Biochemist: The target is a DUF86 domain-containing protein: MKREYKLYIRDIHDSIVKIDEFVAGMNYDKFSKDTKTSDAVVRRLEIIGEASKNVPRDVKLKYKTIPWADMSKMRDKIAHDYFGINLMIVWKVIREELPGLQSGIAEILRQMKEKV

The starting antibody Fv, its heavy (HC) and light (LC) chains each numbered sequentially, is: VH: EVQLVQSGAEVKKPGSSVKVSCKASGGSFSERSTSWVRQAPGQGLEWMGAIYGILNITNYAQKFQGRVTITADESTSTAYMELSSLRSEDTAVYYCARLDYDGPGQIYWGQGTLVTVSS VL: NFMLTQPHSVSESPGKTVTISCTRSSGSIRSAPVQWYQQRPGSAPTTVIYEGRSRASGVPDRFSGSIDSSSNSASLTISGLKTEDEADYYCQSHDTSGSYKVFGGGTKLTVL

The predicted pose of the binder on its target:
């Protein structure tokens, strides 16, 4: 039980790291035209969303600065009008929001190591 | 067309807190960031932090970490900045601003809110 | 992170040209877009230049921006200087991630 939720936190962290690797050296123009990369990024954002849903409530209450509810709604937040993905929203998330999230998630992992 | 309208001036005692509001009109709120920038009398612009409206991630300048809290209420299109443990050097005009560039004409400033900290 | 350094003040006569520099202390000036703001006394800042050299709507073409990789700096140039250009000017950029904004210290332009 305690060890199991560490895997969800690890999944969030690893997905953020992978996204940064996937888009290294890109601007939005290159990103928007590279469907292989954008599909991989979207998949990682979905993993972040699903992992966030599985984080226990007591962990979420301990780390209130992490936007767990908004992360859990990741798929809805990056969607467009029907089945499409809004790549500009995806780009803003990965370039503007994920770096701050990475720092917060890394701190959670550090504190979990201290208890193990 | 897009306007950022801030709450009115405040006079505060040292050690107290202030919460300044910033209401967006005429544009999408949830897809935009809100930065908070202050300017002490005769001084330059100082970025305090931002909330990014997609995931509501907050980022704070190191100087303000632990004293500033930035929040947003999507239902009212309003962002808030709360600064605690106020000191006289916190006397400044506080601006909300949309500083993330994502197209022509997407940078907007609020009118500013004077916060005066005096005994 | 990094600093953006501007001269504290510059002055020049009407009709002349002035250039205000903005030097980045670490990382490339090209790693993030550079904006320029004008602030008149008692007013909120307004955008003059975005993305290094694009003029904001309504800004006269005598305002121009440039980027110089060799000096790791951005510049705002105002030609045909007018008394109404007297203001404080700030450059602004962000860190490589885009999450943290940085302002230059500001430059007071005096038109003599």
């Amino acid at each position: 039980m305690k060890r199991e939720y560490k895997l969800y936190i690890r999944d969030i962290h690893d997905s953020i790291v992978k996204i940064d690797e996937f888009v290294a050296g890109m601007n939005y123009d290159k990103f928007s035209k590279d469907t292989k990369t954008s599909d991989a990024v979207v998949r990682r954002l979905e993993i972040i969303g699903e992992a966030s849903k599985n984080v226990p409530r007591d962990v979420k209450l301990k780390y209130k600065t992490i936007p767990w509810a908004d992360m859990s709604k990741m798929r809805d937040k990056i969607a467009h009008d029907y089945f499409g993905i809004n790549l500009m929203i995806v780009w803003k998330v990965i370039r503007e929001e994920l770096p701050g999230l990475q720092s917060g998630i890394a701190e959670i992992l550090r504190q979990m190591k201290e208890k193990v | 067309e897009v306007q950022l309208v801030q709450s009115g001036a405040e006079v505060k005692k040292p050690g107290s807190s202030v919460k300044v509001s910033c209401k967006a009109s005429g544009g999408s709120f949830s897809e935009r960031s809100t930065s908070w920038v202050r300017q002490a009398p005769g001084q330059g612009l100082e970025w305090m932090g931002a909330i990014y409206g997609i995931l509501n991630i907050t980022n704070y300048a190191q100087k303000f970490q632990g004293r500033v809290t930035i929040t947003a209420d999507e239902s009212t299109s309003t962002a808030y900045m709360e600064l605690s443990s106020l000191r006289s050097e916190d006397t400044a005009v506080y601006y909300c601003a949309r500083l993330d560039y994502d197209g022509p004409g997407q940078i907007y400033w609020g009118q500013g809110t004077l916060v005066t900290v005096s005994s | 992170n990094f600093m953006l350094t501007q001269p504290h003040s510059v002055s020049e006569s009407p009709g002349k040209t002035v250039t205000i520099s903005c030097t980045r202390s670490s990382g490339s000036i090209r790693s993030a877009p550079v904006q320029w703001y004008q602030q008149r006394p008692g007013s909120a800042p307004t955008t003059v230049i975005y993305e290094g050299r694009s003029r904001a709507s309504g800004v006269p073409d005598r305002f121009s921006g440039s980027i110089d990789s060799s000096s790791n700096s951005a510049s705002l140039t105002i030609s045909g200087l007018k008394t109404e250009d007297e203001a404080d000017y700030y450059c602004q950029s962000h860190d490589t991630s885009g999450s943290y904004k940085v302002f230059g210290g500001g430059t007071k332009l005096t038109v003599l």

Structural biologist: None of these binders has been made or assayed; all structures and outcomes are predictions.

Biochemist: What does the first trial, HC I54D in CDR-H2, do?

Structural biologist: It is predicted to impair binding, so the start remains our reference. The isoleucine rests against target I89, K92 and V93, with backbone hydrogen bonds to K77 and E97. Aspartate yields no reliable pose, plausibly because a charge suits this largely nonpolar patch poorly.

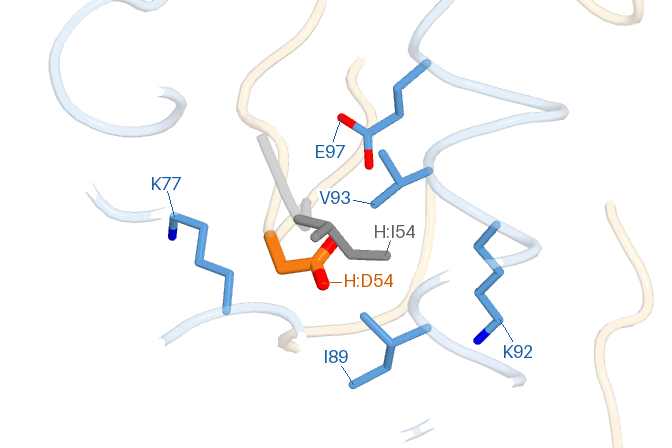
HC I54D overlaid on the reference pose near target K77, I89, K92, V93 and E97, with the old side chain gray, the new orange and the target's residues blue. Here and below, any dashes link polar atoms that lie close in one sampled model; the text goes by what most predictions agree on, which may be fewer bonds.

Biochemist: And HC E31W + HC L55K, in CDR-H1 and CDR-H2?

Structural biologist: The pair underperforms in silico. HC E31 originally meets target I89 and K92, and HC L55 lies against target D70, M74 and E97. The variant cannot be placed with confidence, and neither replacement can be blamed alone.

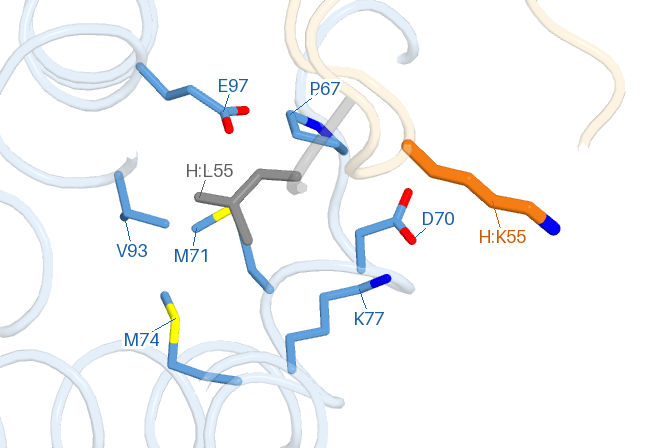
HC L55K overlaid on the reference pose near target D70, M74 and E97.

Biochemist: What about LC S99G, in CDR-L3?

Structural biologist: It is strongly favored by the calculation and becomes the reference. Serine grazes target R95, E96, P99 and G100, glycine only P99, and some packing disappears elsewhere. The contacts don't explain the gain, though glycine may let the loop settle more comfortably.

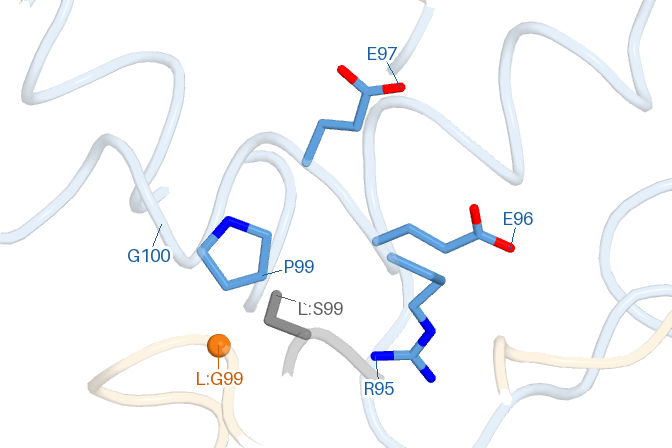
LC S99G beside target R95, E96, P99 and G100.

Biochemist: How does HC Y52K fare in CDR-H2?

Structural biologist: The calculation disfavors it. Tyrosine lies across target E96 and E97, while lysine keeps only E96 and the binder shifts. A positive charge looks attractive beside two glutamates, but the ring's broad surface seems more useful.

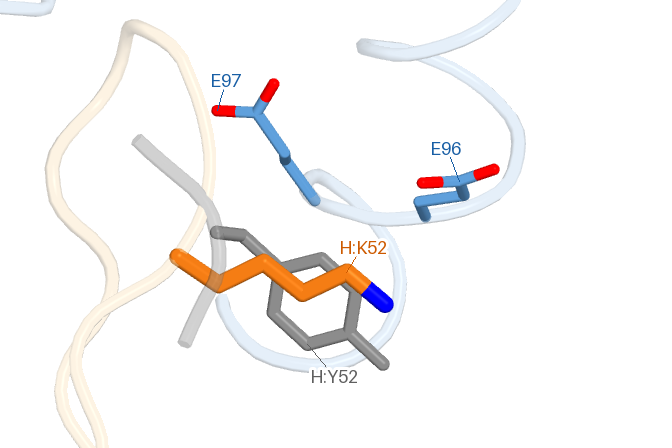
HC Y52K beside target E96 and E97.

Biochemist: Moving to CDR-H3, what of HC Y101R?

Structural biologist: It is predicted to impair binding severely. Tyrosine leans on target R95, whereas arginine finds no lasting partner. That loss alone hardly explains so large an effect.

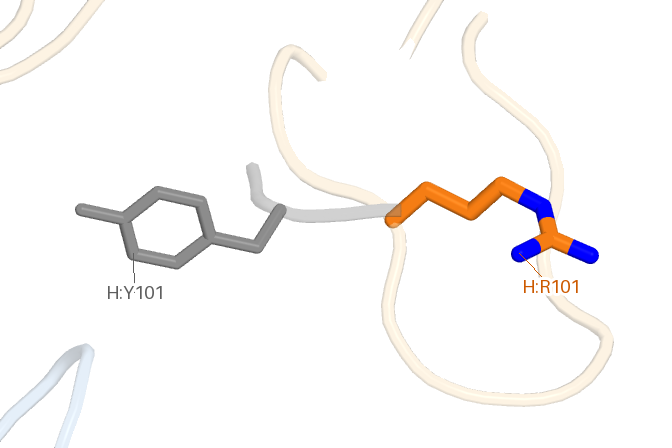
HC Y101R, with the old binder overlaid on the new pose and no target residue near enough to draw.

Biochemist: And HC Y52R?

Structural biologist: That underperforms badly in silico. The ring's packing against target E96 and E97 is given up, and no dependable pose emerges. Again, complementary charge appears a poor substitute for shape.

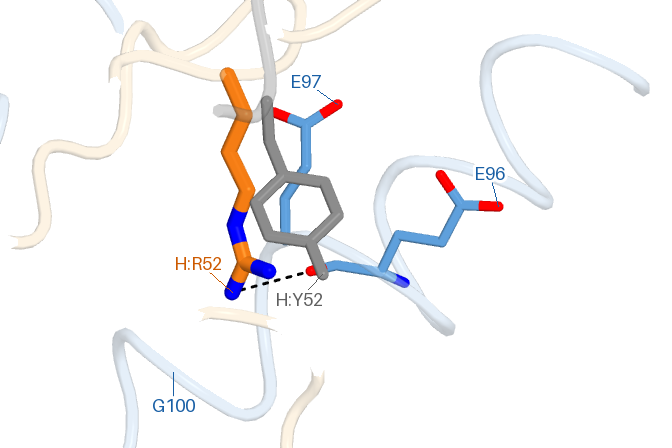
HC Y52R near target E96, E97 and G100.

Biochemist: What happens with LC G99V?

Structural biologist: It is disfavored by the calculation. Valine makes fuller contact with target P99, and HC N56 gains a backbone hydrogen bond to target E97. I infer that glycine's small size or backbone freedom is worth more than those additions.

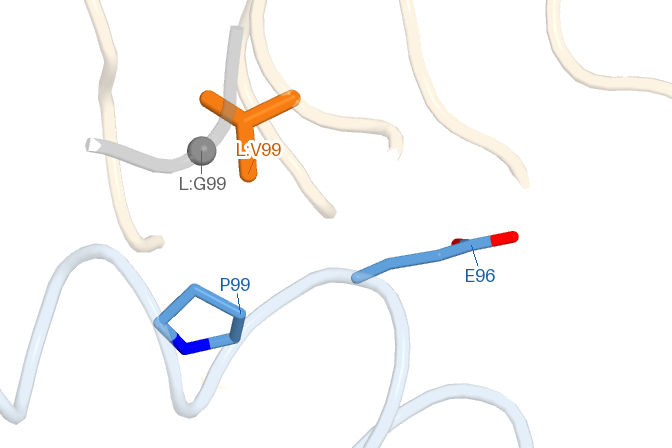
LC G99V near target E96 and P99.

Biochemist: What does HC Y101D do?

Structural biologist: Predicted binding is essentially unchanged, so tyrosine stays. Packing against target R95 gives way to a backbone hydrogen bond with E96, and HC D102 reaches target M88. Repulsion between the new aspartate and target E96 may offset those gains.

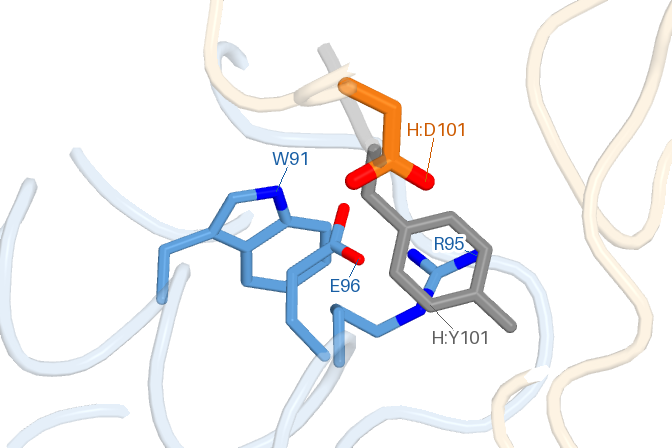
HC Y101D near target W91, R95 and E96.

Biochemist: How about HC I57P + LC G99V?

Structural biologist: The calculation heavily disfavors them. HC I57, in CDR-H2, normally sits against target P67, E97 and L101, and the variant has no trustworthy pose. Proline could distort the loop, but the valine is already unfavorable alone, so they may share the blame.

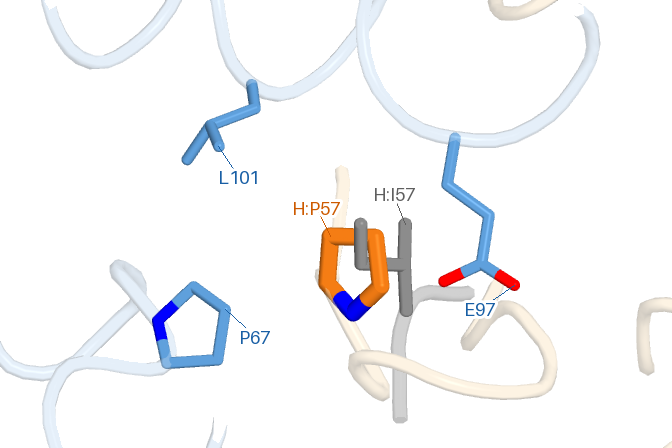
HC I57P near target P67, E97 and L101.

Biochemist: And HC Y52D?

Structural biologist: It is predicted to impair binding greatly, leaving the pose uncertain. Aspartate removes the ring, as lysine and arginine do, and would also bring negative charge toward target E96 and E97.

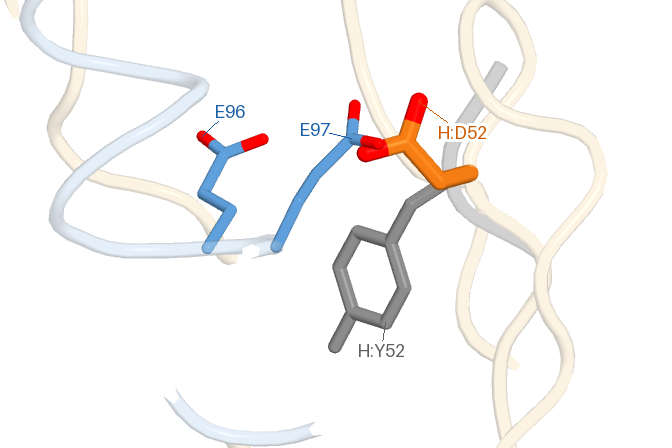
HC Y52D overlaid on the reference pose beside target E96 and E97.

Biochemist: What comes of HC I57K?

Structural biologist: It underperforms by a wide margin in silico. Lysine still touches target P67 and L101 but loses E97. Those remaining partners are nonpolar and probably compensate poorly for drawing a charged group out of water.

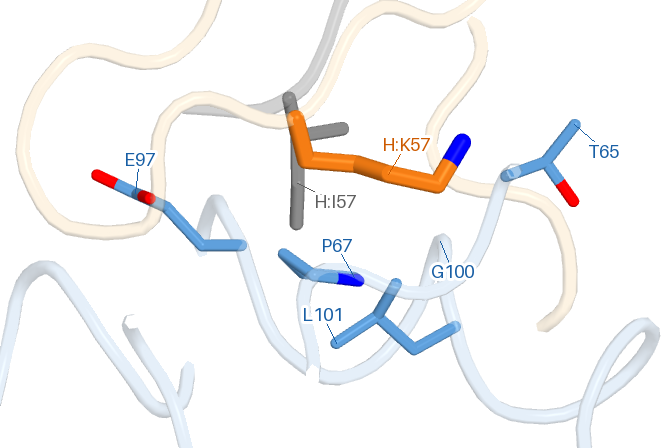
HC I57K near target P67, E97 and L101.

Biochemist: What about HC D102N + LC G98T, in CDR-H3 and CDR-L3?

Structural biologist: Together they are predicted to improve binding substantially, and both enter the reference. HC D102 has no stable contact beforehand, while asparagine brushes target M88 and I89. LC G98 skims target G100, and threonine extends that light touch to P99 and S103.

Elsewhere, HC G53 and HC Y101 gain backbone hydrogen bonds to target E97 and K92, respectively, and HC L99 meets target E96. HC D100 no longer sits near that glutamate's like charge, although some packing against target I89 and L101 is lost. The benefit may come from this wider rearrangement, and neither replacement can claim it alone.

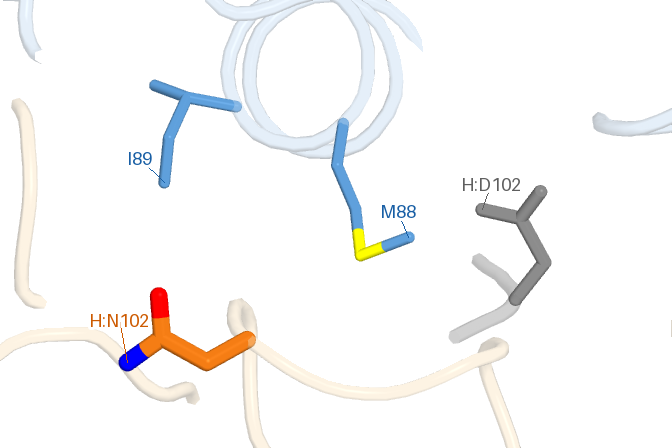
HC D102N near target M88 and I89, with the old binder overlaid on the new pose.

Biochemist: How does HC I54F compare?

Structural biologist: It comes out about level in silico, so isoleucine stays. Phenylalanine keeps the backbone hydrogen bonds to target K77 and E97, trading packing against E97 for I78 and I89. Meanwhile HC G53 loses its hydrogen bond, and HC N56 its packing against target D70. A larger hydrophobic group seems tolerated without net benefit.

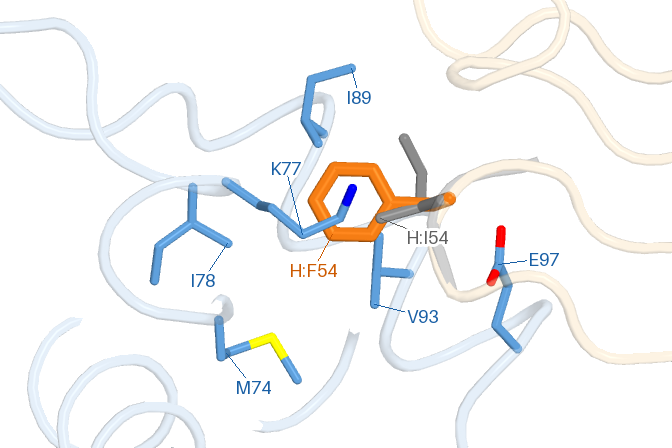
HC I54F among target K77, I78, I89, V93 and E97.

Biochemist: And HC I57F?

Structural biologist: The calculation favors it, making it the new reference. The ring retains target P67 and E97 and adds G100 and L101, probably covering this mostly nonpolar surface more fully. HC S33 also meets target E96, and backbone hydrogen bonds form from HC D100 to target K92 and from LC T96 to target Q102.

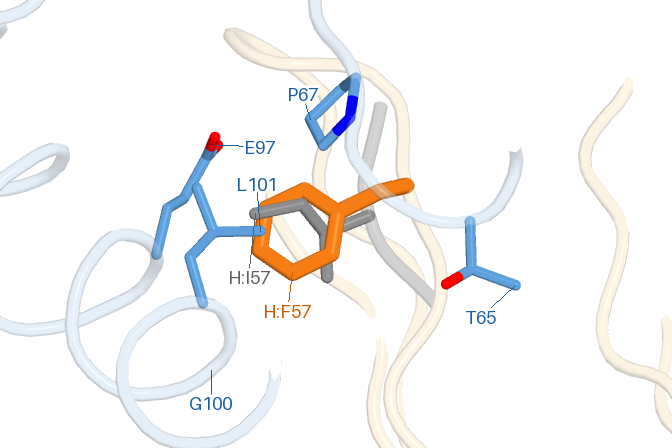
HC I57F near target P67, E97, G100 and L101.

Biochemist: What does HC Y101K do here?

Structural biologist: It makes little predicted difference and is not kept. Tyrosine now lies against target K92, E96 and E97 and hydrogen-bonds to E97. Lysine preserves only a backbone hydrogen bond to target K92, while HC G103 loses its own. New packing of HC P104 against target Y28 and M88 may compensate.

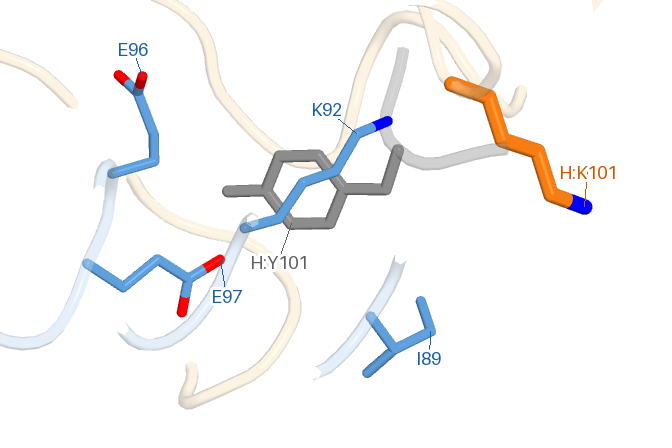
HC Y101K near target K92, E96 and E97.

Biochemist: What of HC L55Y + HC Y101F?

Structural biologist: This pair is predicted to impair binding. At HC 55, tyrosine keeps leucine's contacts with target D70 and M74 and adds M71, V93, L98 and L101. At HC 101, phenylalanine retains only the backbone hydrogen bond to target K92. Since lysine sheds the same contacts harmlessly, I suspect crowding at HC 55, but this trial doesn't isolate it.

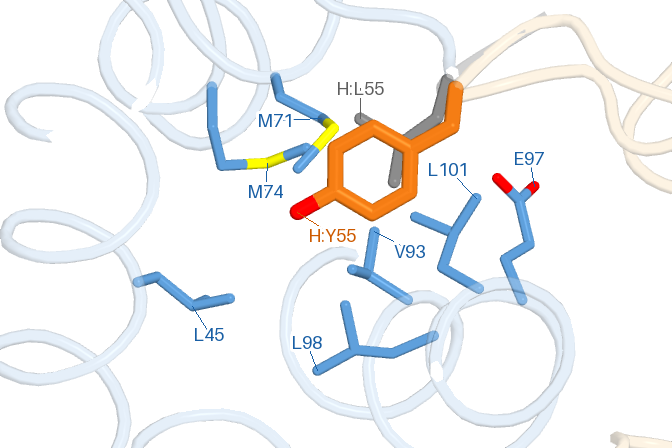
HC L55Y among target M71, M74, V93, L98 and L101.

Biochemist: And HC N59T + LC R30Y, in CDR-H2 and CDR-L1?

Structural biologist: The calculation is indifferent, and the reference stands. Threonine settles against target G100, which asparagine only grazes. Tyrosine, like arginine, touches target G25 and forms a backbone-to-backbone hydrogen bond with it, an interaction that needs no particular side chain.

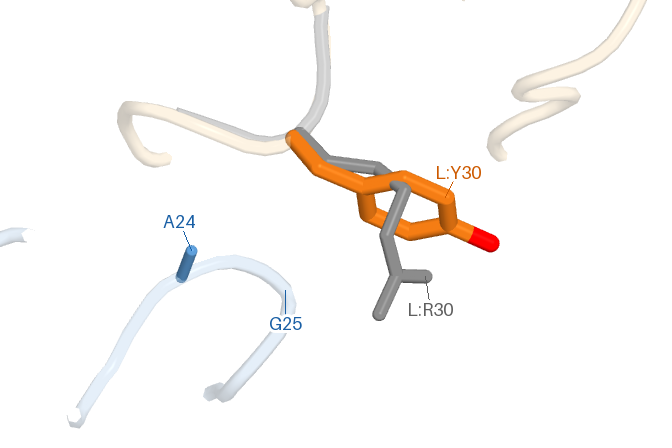
LC R30Y beside target A24 and G25.

Biochemist: Which design ranks highest overall?

Structural biologist: The one carrying HC I57F + HC D102N + LC G98T + LC S99G, which far outperforms the start in silico: VH: EVQLVQSGAEVKKPGSSVKVSCKASGGSFSERSTSWVRQAPGQGLEWMGAIYGILNFTNYAQKFQGRVTITADESTSTAYMELSSLRSEDTAVYYCARLDYNGPGQIYWGQGTLVTVSS VL: NFMLTQPHSVSESPGKTVTISCTRSSGSIRSAPVQWYQQRPGSAPTTVIYEGRSRASGVPDRFSGSIDSSSNSASLTISGLKTEDEADYYCQSHDTSTGYKVFGGGTKLTVL

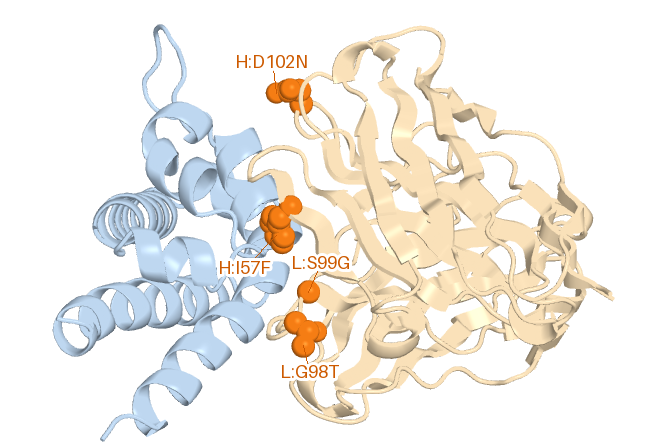
The final complex, with the target pale blue, the binder pale orange and side chains that differ from the start as orange spheres.

Biochemist: So what does this target want from a binder?

Structural biologist: The predictions favor hydrophobic and aromatic CDR-H2 side chains against its helices. That means tyrosine at HC 52 across target E96 and E97, isoleucine or phenylalanine at HC 54 by target V93, leucine at HC 55 by target M74, and phenylalanine at HC 57 over target P67 and L101.

CDR-H3 holds target K92 through backbone hydrogen bonds, and asparagine at HC 102 is favored jointly with threonine at LC 98. Glycine is preferred at LC 99, where its backbone bonds to that of target P99 in the final model. There, LC E51 also hydrogen-bonds to target W91 and LC K101 forms a salt bridge with target E96, though neither position is varied.

The calculations argue against charged side chains at HC 52, 54 and 57, arginine at HC 101 and valine at LC 99. Neither an opposite charge nearby nor extra contact is enough to ensure better predicted binding.